The starting design was a nanobody (VHH) modelled against a flavin reductase from Actinomycetes, where it sat across several loops and the neighbouring helix and strand residues.

Target sequence: MSPGDPAASPGTTTGEADPEELVERFRATMGRLPGGISVVSVRHGRLDLAMTATAVASVSLRPPMVLFCVYSDARMREALDDVDTWAISLLDASAAVAAERLAMPGRPAFGQLTGVPHHRGETSGAALVDAAQGWVECRTAWIKNAGDHDVVVGEVLDARIGTTGIGGLVHHLGRVRPLA

Starting nanobody: QVQLQESGGGLVQAGGSLRLSCTTSGFTLSTYNMSWFRQAPGEEREFVGAIFGKTGITDYADSVEGRFTISRDNAKNTFYLQMNSLKTEDTAVYYCARITRLRGDTTNPSTMDVWGQGTQVTVSS

This is the structural model for those sequences.
């Protein structure tokens, strides 16, 4: 800090790390990593709960395992206390509108997949979004808290490649766009 | 030796009430999702309602919502169906069922891994 800048800003130090500034920079930085867009779904009674997810990863081959991340206080996270089976639909580019809608916070629990073509996963009981490059149906192996999210790790019970021929859907720089 | 035993069935006049009990043994009731089904003669088993094990959330078929209430007493390992405003259409054998631990689809009989023997409910006009 130069002598001429005791600045008149009381209580401010130049270069001080603001926790909210780091969060904003982190979000901007991670947005530069292109990510495939998926829908995670769980059948909770007569409700099909579904959410858009980009934090999805292949974890293990033997046995086959995947993970996704979910806000710790989300309705889907609560449903996973009661239900051990769920699915991930790896969206194709025709699903951009559905992906954006299913990413919105505060959605009602009923009718989340209204207007989203889907079929029933026989292995998990979960809804599988039709506009997908593939699906995995899973059973929860374990869940662990990480800050404001929980990491859900599942063992894959079934995996299937989609037949639409449409390329993948990605999130990059705050935008949803086709891969191909 | 997982067992489910229904009781409390019987004959009741339309507009009346009846409370069914499902006594469970061989497992911890609060760790499983549980359903009530019913079956009239010549019909398939029909979903009535369910309770989720950990959360205690309940769900009901449209035909009984507002008239039937599911509850449980985990200390007594007992799962209940309170039936009010009974109609002749409610006449059936009522079954309690335990849902396979891996599934949340409470309305599909094929996801049940244990069934009770059933208790007859007859609603007279």
């Amino acid at each position: 800090m130069s002598p001429g800048d005791p600045a008149a800003s009381p209580g401010t130090t130049t270069g001080e790390a603001d926790p909210e500034e780091l969060v904003e920079r982190f979000r901007a930085t991670m947005g530069r990593l292109p990510g495939g867009i998926s829908v995670v779904s769980v059948r909770h009674g007569r409700l099909d709960l579904a959410m858009t997810a980009t934090a999805v990863a292949s974890v293990s081959l033997r046995p086959p395992m995947v993970l996704f991340c979910v806000y710790s206080d989300a309705r889907m996270r609560e449903a996973l206390d009661d239900v051990d089976t769920w699915a991930i639909s790896l969206l194709d580019a025709s699903a951009a509108v559905a992906a954006e809608r299913l990413a919105m916070p505060g959605r009602p629990a009923f009718g989340q997949l209204t207007g989203v073509p889907h079929h029933r996963g026989e292995t998990s009981g979960a809804a599988l979004v039709d506009a997908a490059q593939g699906w995995v149906e899973c059973r929860t192996a374990w869940i662990k808290n990480a800050g404001d999210h929980d990491v859900v790790v599942g063992e894959v019970l079934d995996a299937r490649i989609g037949t639409t021929g449409i390329g993948g859907l990605v999130h990059h720089l705050g935008r949803v766009r086709p891969l191909a | 030796q997982v067992q489910l035993q229904e009781s409390g069935g019987g004959l009741v006049q339309a507009g009346g009430s009846l409370r069914l009990s499902c006594t469970t043994s061989g497992f911890t009731l609060s760790t499983y999702n549980m359903s009530w089904f019913r079956q009239a003669p010549g019909e398939e088993r029909e979903f009535v309602g369910a309770i989720f094990g950990k959360t205690g959330i309940t769900d009901y078929a449209d035909s009984v919502e507002g008239r039937f209430t599911i509850s449980r007493d985990n200390a007594k390992n007992t799962f209940y169906l309170q039936m009010n405003s009974l109609k002749t259409e409610d006449t059936a054998v009522y079954y309690c069922a335990r849902i396979t631990r891996l599934r949340g689809d409470t309305t599909n009989p094929s996801t049940m891994d244990v069934w009770g023997q059933g208790t007859q409910v007859t609603v007279s006009s």

All structures and effects here were computed, and none was confirmed by experiment. Residues are numbered sequentially along each chain, not by an antibody scheme.

The nanobody's N33 in CDR1 and F52, K54 and T55 in CDR2 gathered around target H44, G45, D81 and D82. Its D59, Y60 and D62 held target R46. CDR3 ran from target D84 past S124 to G45 and R46.

The first mutant, F52L+G104M, was expected to be a far weaker binder than the start. Binder F52 had rested against target H44, G45 and D82, while G104 had made a backbone-to-backbone hydrogen bond with target G45. The mutant could not be placed reliably, and the loss of the aromatic ring could not be separated from the added bulk in CDR3.

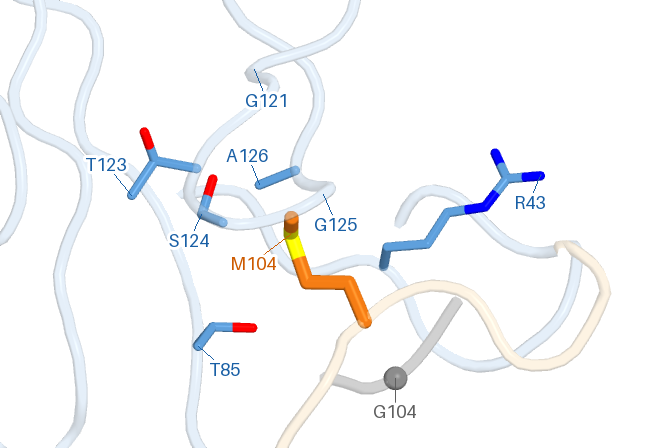
G104M overlaid on the earlier pose near target R43, T85 and S124, with the old side chain gray, the new one orange and target residues blue. The close-ups each come from a single predicted structure, whose polar contacts are dashed; the description keeps to bonds found in a majority of the models.

F52W+L102Y was also expected to bind much more weakly. The substitutions enlarged two side chains already touching the target, F52 beside target H44 and L102 against target D84. Crowding was a plausible cause, but no dependable pose emerged to show it at either site.

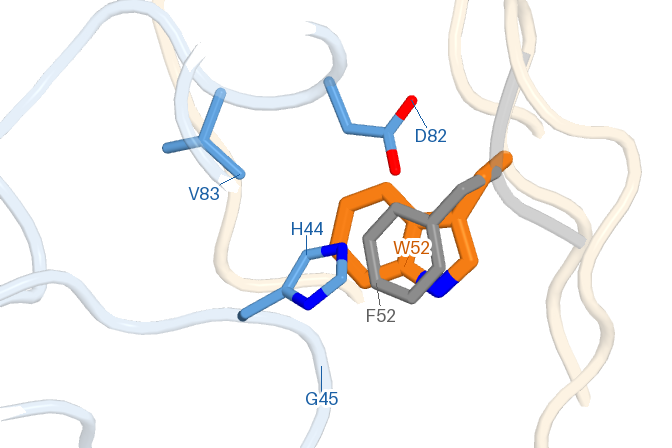
F52W beside target H44, G45, D82 and V83.

With N33D+F52L, the prediction was again a far weaker binder, with no settled position on the target. Binder N33 had hydrogen-bonded to the backbone of target D82. Aspartate lacks the amide's hydrogen-bond donor and would bring negative charge to an acidic patch, though the smaller side chain at 52 could equally have been responsible.

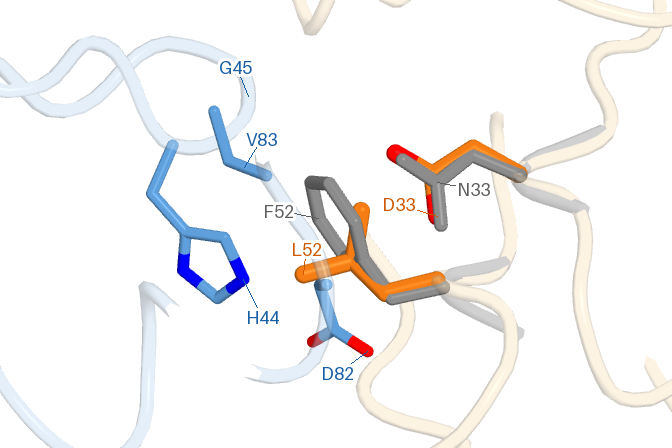
N33D+F52L overlaid on the earlier pose, with target H44, G45, D82 and V83.

G104H alone was enough to make the expected binding far weaker. The glycine had bonded to the backbone of target G45, and the histidine version had no reliable pose. Glycine allows close approach and backbone angles that other residues resist, and this part of CDR3 probably needed one or both.

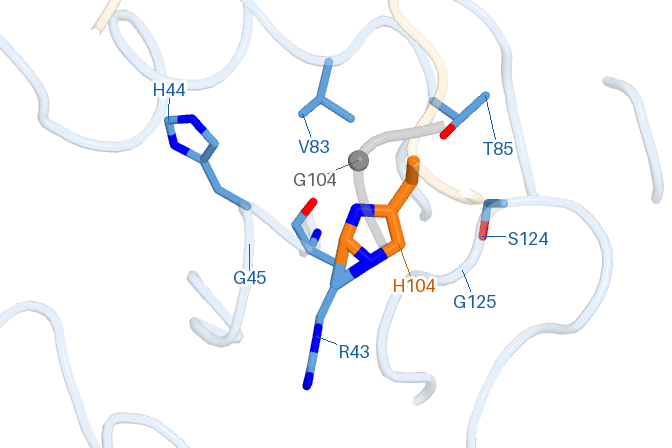
G104H among target R43, H44, G45, V83 and S124.

T107D was expected to be a stronger binder and became the current lead. In CDR3, the threonine had simply leaned on target R46, whereas the aspartate formed a salt bridge with target R43. Binder D59 also gained a hydrogen bond to the backbone of R46. A short acidic side chain appeared to suit this arginine-rich stretch.

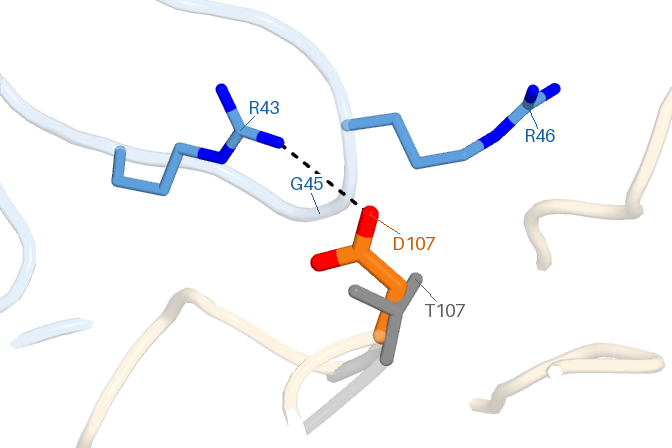
T107D with target R43, G45 and R46.

Built on that lead, T100V+R103P was predicted to be a much weaker binder. Binder T100 had made no consistent contact, but R103 had lain against target T85 and S124 and hydrogen-bonded to the backbone of E122, T123 and S124. Proline has neither arginine's reach nor its donors, making it the likelier cause, although the mutant's placement was uncertain and T100V might have altered the loop.

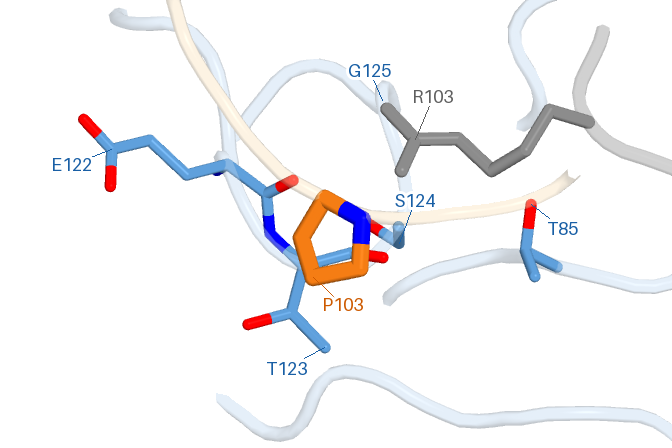
R103P overlaid on the earlier pose, near target T85 and E122 to G125.

A far weaker binder was likewise expected from D59Y+G104P, for which no trustworthy complex was obtained. Binder D59 had held target R46 through both a salt bridge and a hydrogen bond to its backbone. Tyrosine removed the charge, while proline stiffened CDR3 and removed the backbone NH just where G104 had met target G45.

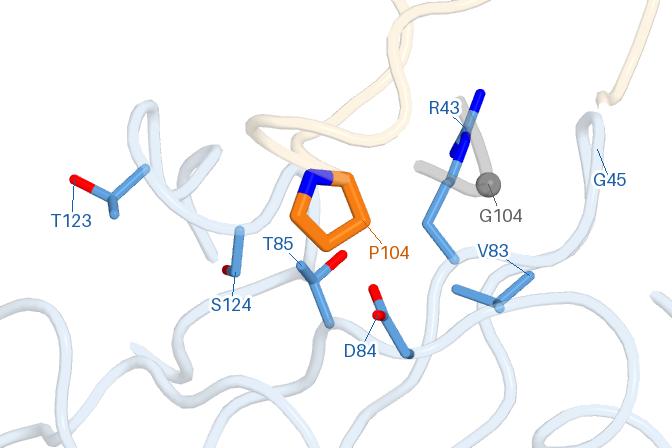
G104P overlaid on the earlier pose, near target R43, G45, V83 and D84.

D59L+D107L was expected to bind far more weakly than the current lead. The two aspartates had paired with target R46 and R43 respectively, and their replacement left the nanobody without a clear pose. Leucine is branched like aspartate but has no charge or polar atoms, which suggested that this side of the interface depended on at least one of the acids.

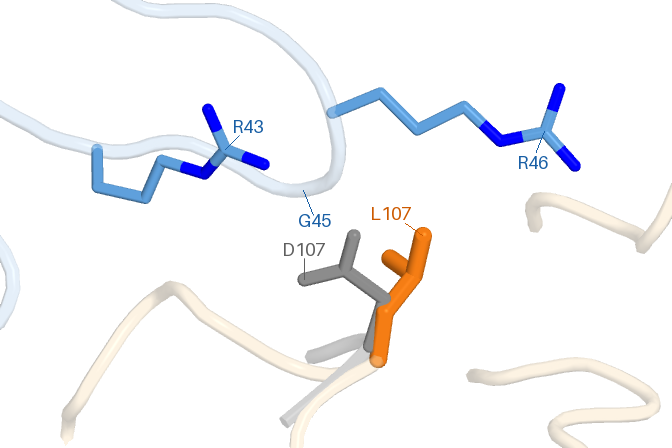
D107L beside target R43, G45 and R46.

Tyrosines at the same positions, D59Y+D107Y, gave a mutant expected to be a weaker binder, though the drop was less severe. Y59 lay against target G45 and R46, and Y107 touched R43, G45 and R46 while hydrogen-bonding to R43. Aromatic surface and a hydroxyl seemed to serve these arginines better than leucine had, without making up for the lost salt bridges.

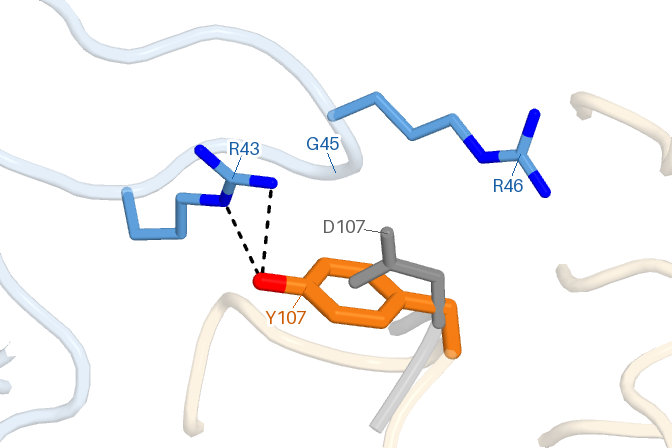
D107Y with target R43, G45 and R46.

For N33P+D107I, the expectation was a much weaker binder. Neither new side chain could reproduce what it replaced, the hydrogen bond from N33 to the target D82 backbone or the salt bridge from D107 to target R43. Proline might also have distorted CDR1, but with no credible pose the causes remained entangled.

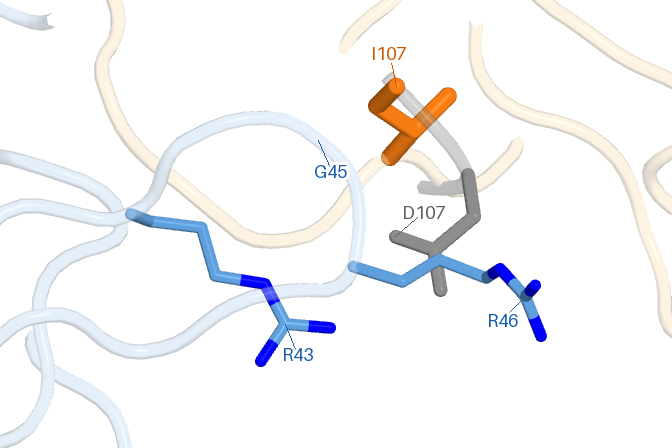
D107I overlaid on the earlier pose, beside target R43, G45 and R46.

The single substitution F52I was expected to make a far weaker binder. Phenylalanine had covered target H44, G45 and D82, and the isoleucine mutant could not be positioned with confidence. Hydrophobic character alone was evidently insufficient, perhaps because a flat ring fitted over the target's glycine and its neighbours in a way that a branched chain could not.

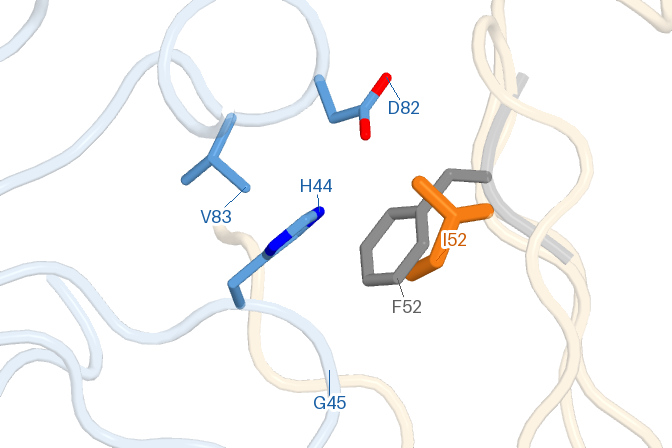
F52I beside target H44, G45, D82 and V83.

T55R+L102M yielded a binder expected to be stronger, and both substitutions joined T107D in the current lead. In CDR2, T55 had hydrogen-bonded to target D82, whereas R55 formed a salt bridge with it and also lay against D81. M102 kept the leucine's backbone hydrogen bond and packing with target D84, while its other contact moved from V83 to D82. The new charge pair was the more obvious explanation, but neither substitution was tested alone.

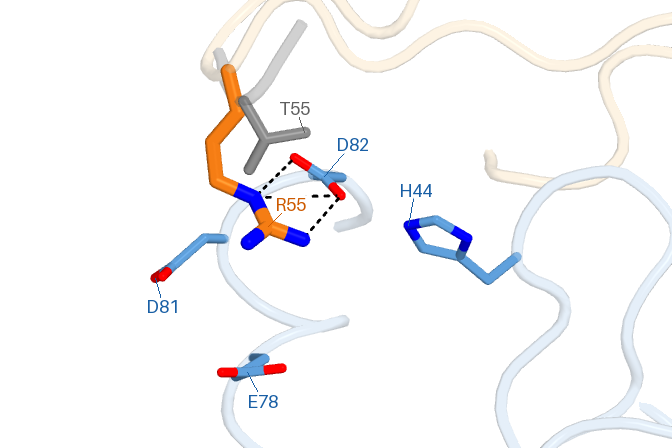
T55R with target H44, E78, D81 and D82.

Predicted binding became far weaker with D105G+D107G. Binder D105 had only grazed target R43, G45 and G125, while D107 had paired with R43 and rested on R46. The mutant had no well-defined pose. Losing the salt bridge probably mattered, and the extra glycines may also have made CDR3 too flexible.

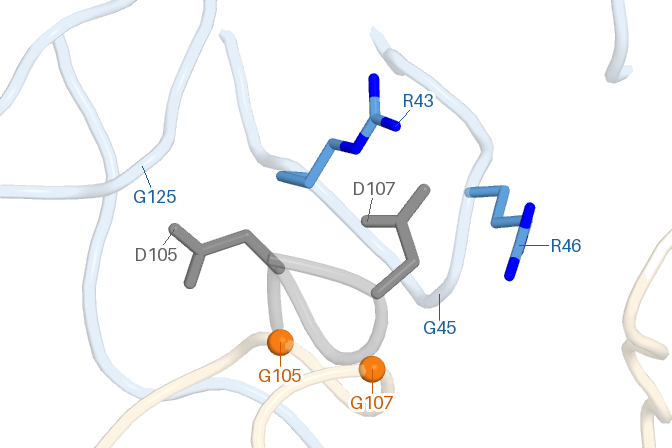
D105G+D107G near target R43, G45, R46 and G125.

R101G+M102L was expected to be a stronger binder and was carried forward as the current lead. Binder R101 had paired with target D84 in the starting design, but by this stage it sat near the like-charged target R139. G101 made no lasting contact, and the restored L102 kept the backbone bond and packing with D84. Relief of charge repulsion was a reasonable inference, although the return to leucine may have contributed.

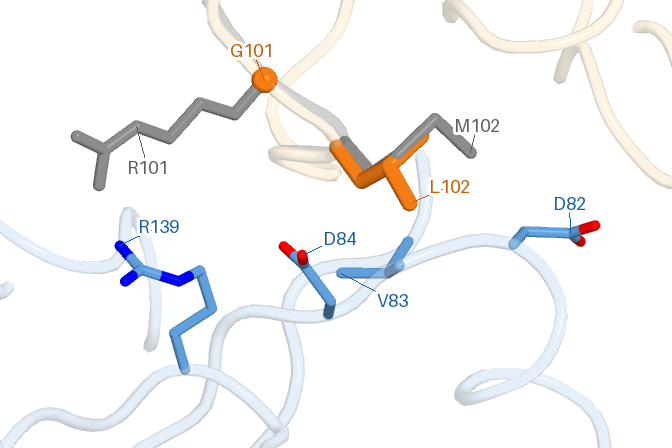
R101G+M102L with target D82, V83, D84 and R139.

From L102V+D107T came a mutant expected to bind much more weakly, with no reliable placement. L102 had lain along target D84, bonded backbone to backbone, and D107 had paired with target R43. Threonine at 107 gave up that charge but had been compatible with the starting pose. This cast some suspicion on valine, which is shorter than leucine and branches next to the backbone, though the surrounding sequence had also changed since the start.

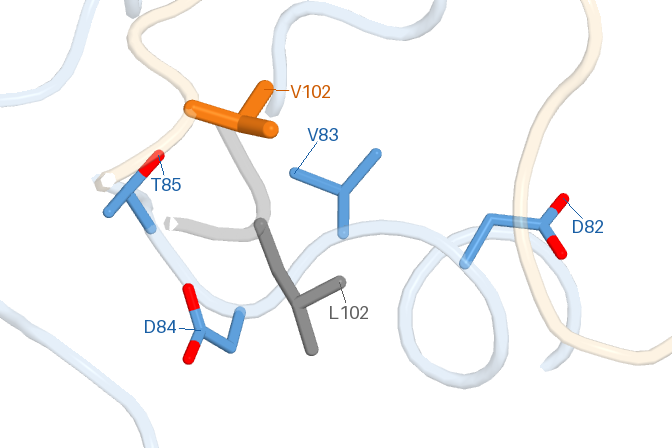
L102V overlaid on the earlier pose, beside target D82, V83, D84 and T85.

D59W+R103H was expected to be a far weaker binder as well. In the lead, D59 had hydrogen-bonded to the backbone of target R46, and R103 to that of target E122 and T123. The mutant adopted a different pose, with W59 packing and hydrogen-bonding along the target's M104 to P108 segment and H103 making no consistent contact. The tryptophan's new contacts therefore reflected a shifted nanobody and added nothing at the original site.

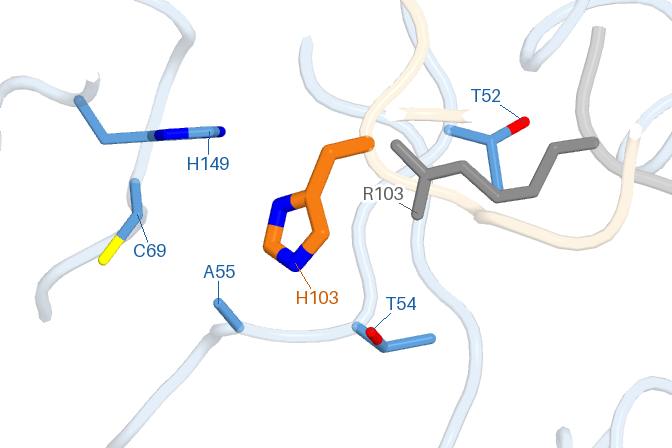
R103H, with the previous binder overlaid on the new pose, near target T52, T54, A55, C69 and H149.

With F52R, a much weaker binder was predicted. The lead's phenylalanine had nestled against target H44, G45, D82 and V83, and the arginine mutant found no convincing pose. Even with target D82 nearby, a positive charge did not compensate, which agreed with F52I in suggesting that the ring's shape mattered here.

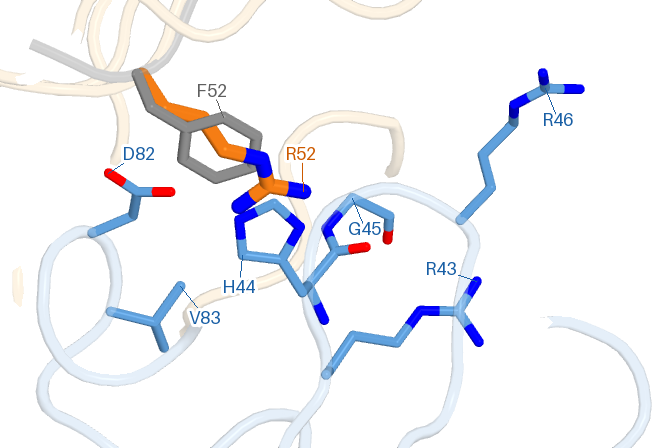
F52R overlaid on the earlier pose, among target R43 to R46, D82 and V83.

The best design overall carried T55R+R101G+T107D, with position 102 back at its original leucine. It was expected to be a far stronger binder than the start, although its interface was predicted with only moderate confidence.

Final nanobody: QVQLQESGGGLVQAGGSLRLSCTTSGFTLSTYNMSWFRQAPGEEREFVGAIFGKRGITDYADSVEGRFTISRDNAKNTFYLQMNSLKTEDTAVYYCARITGLRGDTDNPSTMDVWGQGTQVTVSS

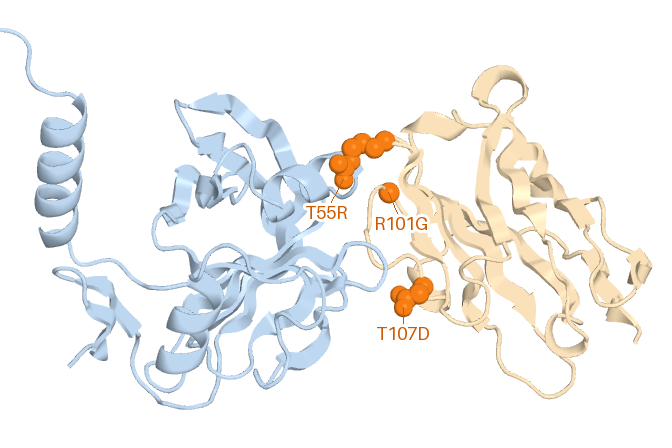
The final complex, with the target pale blue, the binder pale orange and the side chains that differ from the start shown as orange spheres.

The predictions favored a binder that matched the two charged sides of this site. Facing target R43 and R46, they favored acids: D107 paired with R43, D62 paired with R46, and D59 bonded to the R46 backbone, with support from framework F47 and Y60. Facing the acidic target E78, D81 and D82, the best design had arginine at 55 and kept the neutral amide of N33. At 101, where arginine had come near target R139, it had glycine.

Between those sides, the predictions favored close fit, most clearly phenylalanine at 52 and glycine at 104, where single substitutions were very costly. Leucine or methionine at 102 maintained the backbone bond to target D84, and arginine at 103 reached the backbone of target E122 and T123. The changes to avoid were replacing the F52 ring, adding a side chain at 104, removing the acids at 59 and 107, and putting proline into the contacting loops. Only the preferences at 52, 104 and 107 rested on single substitutions, and the rest were inferred from paired changes and modelled contacts.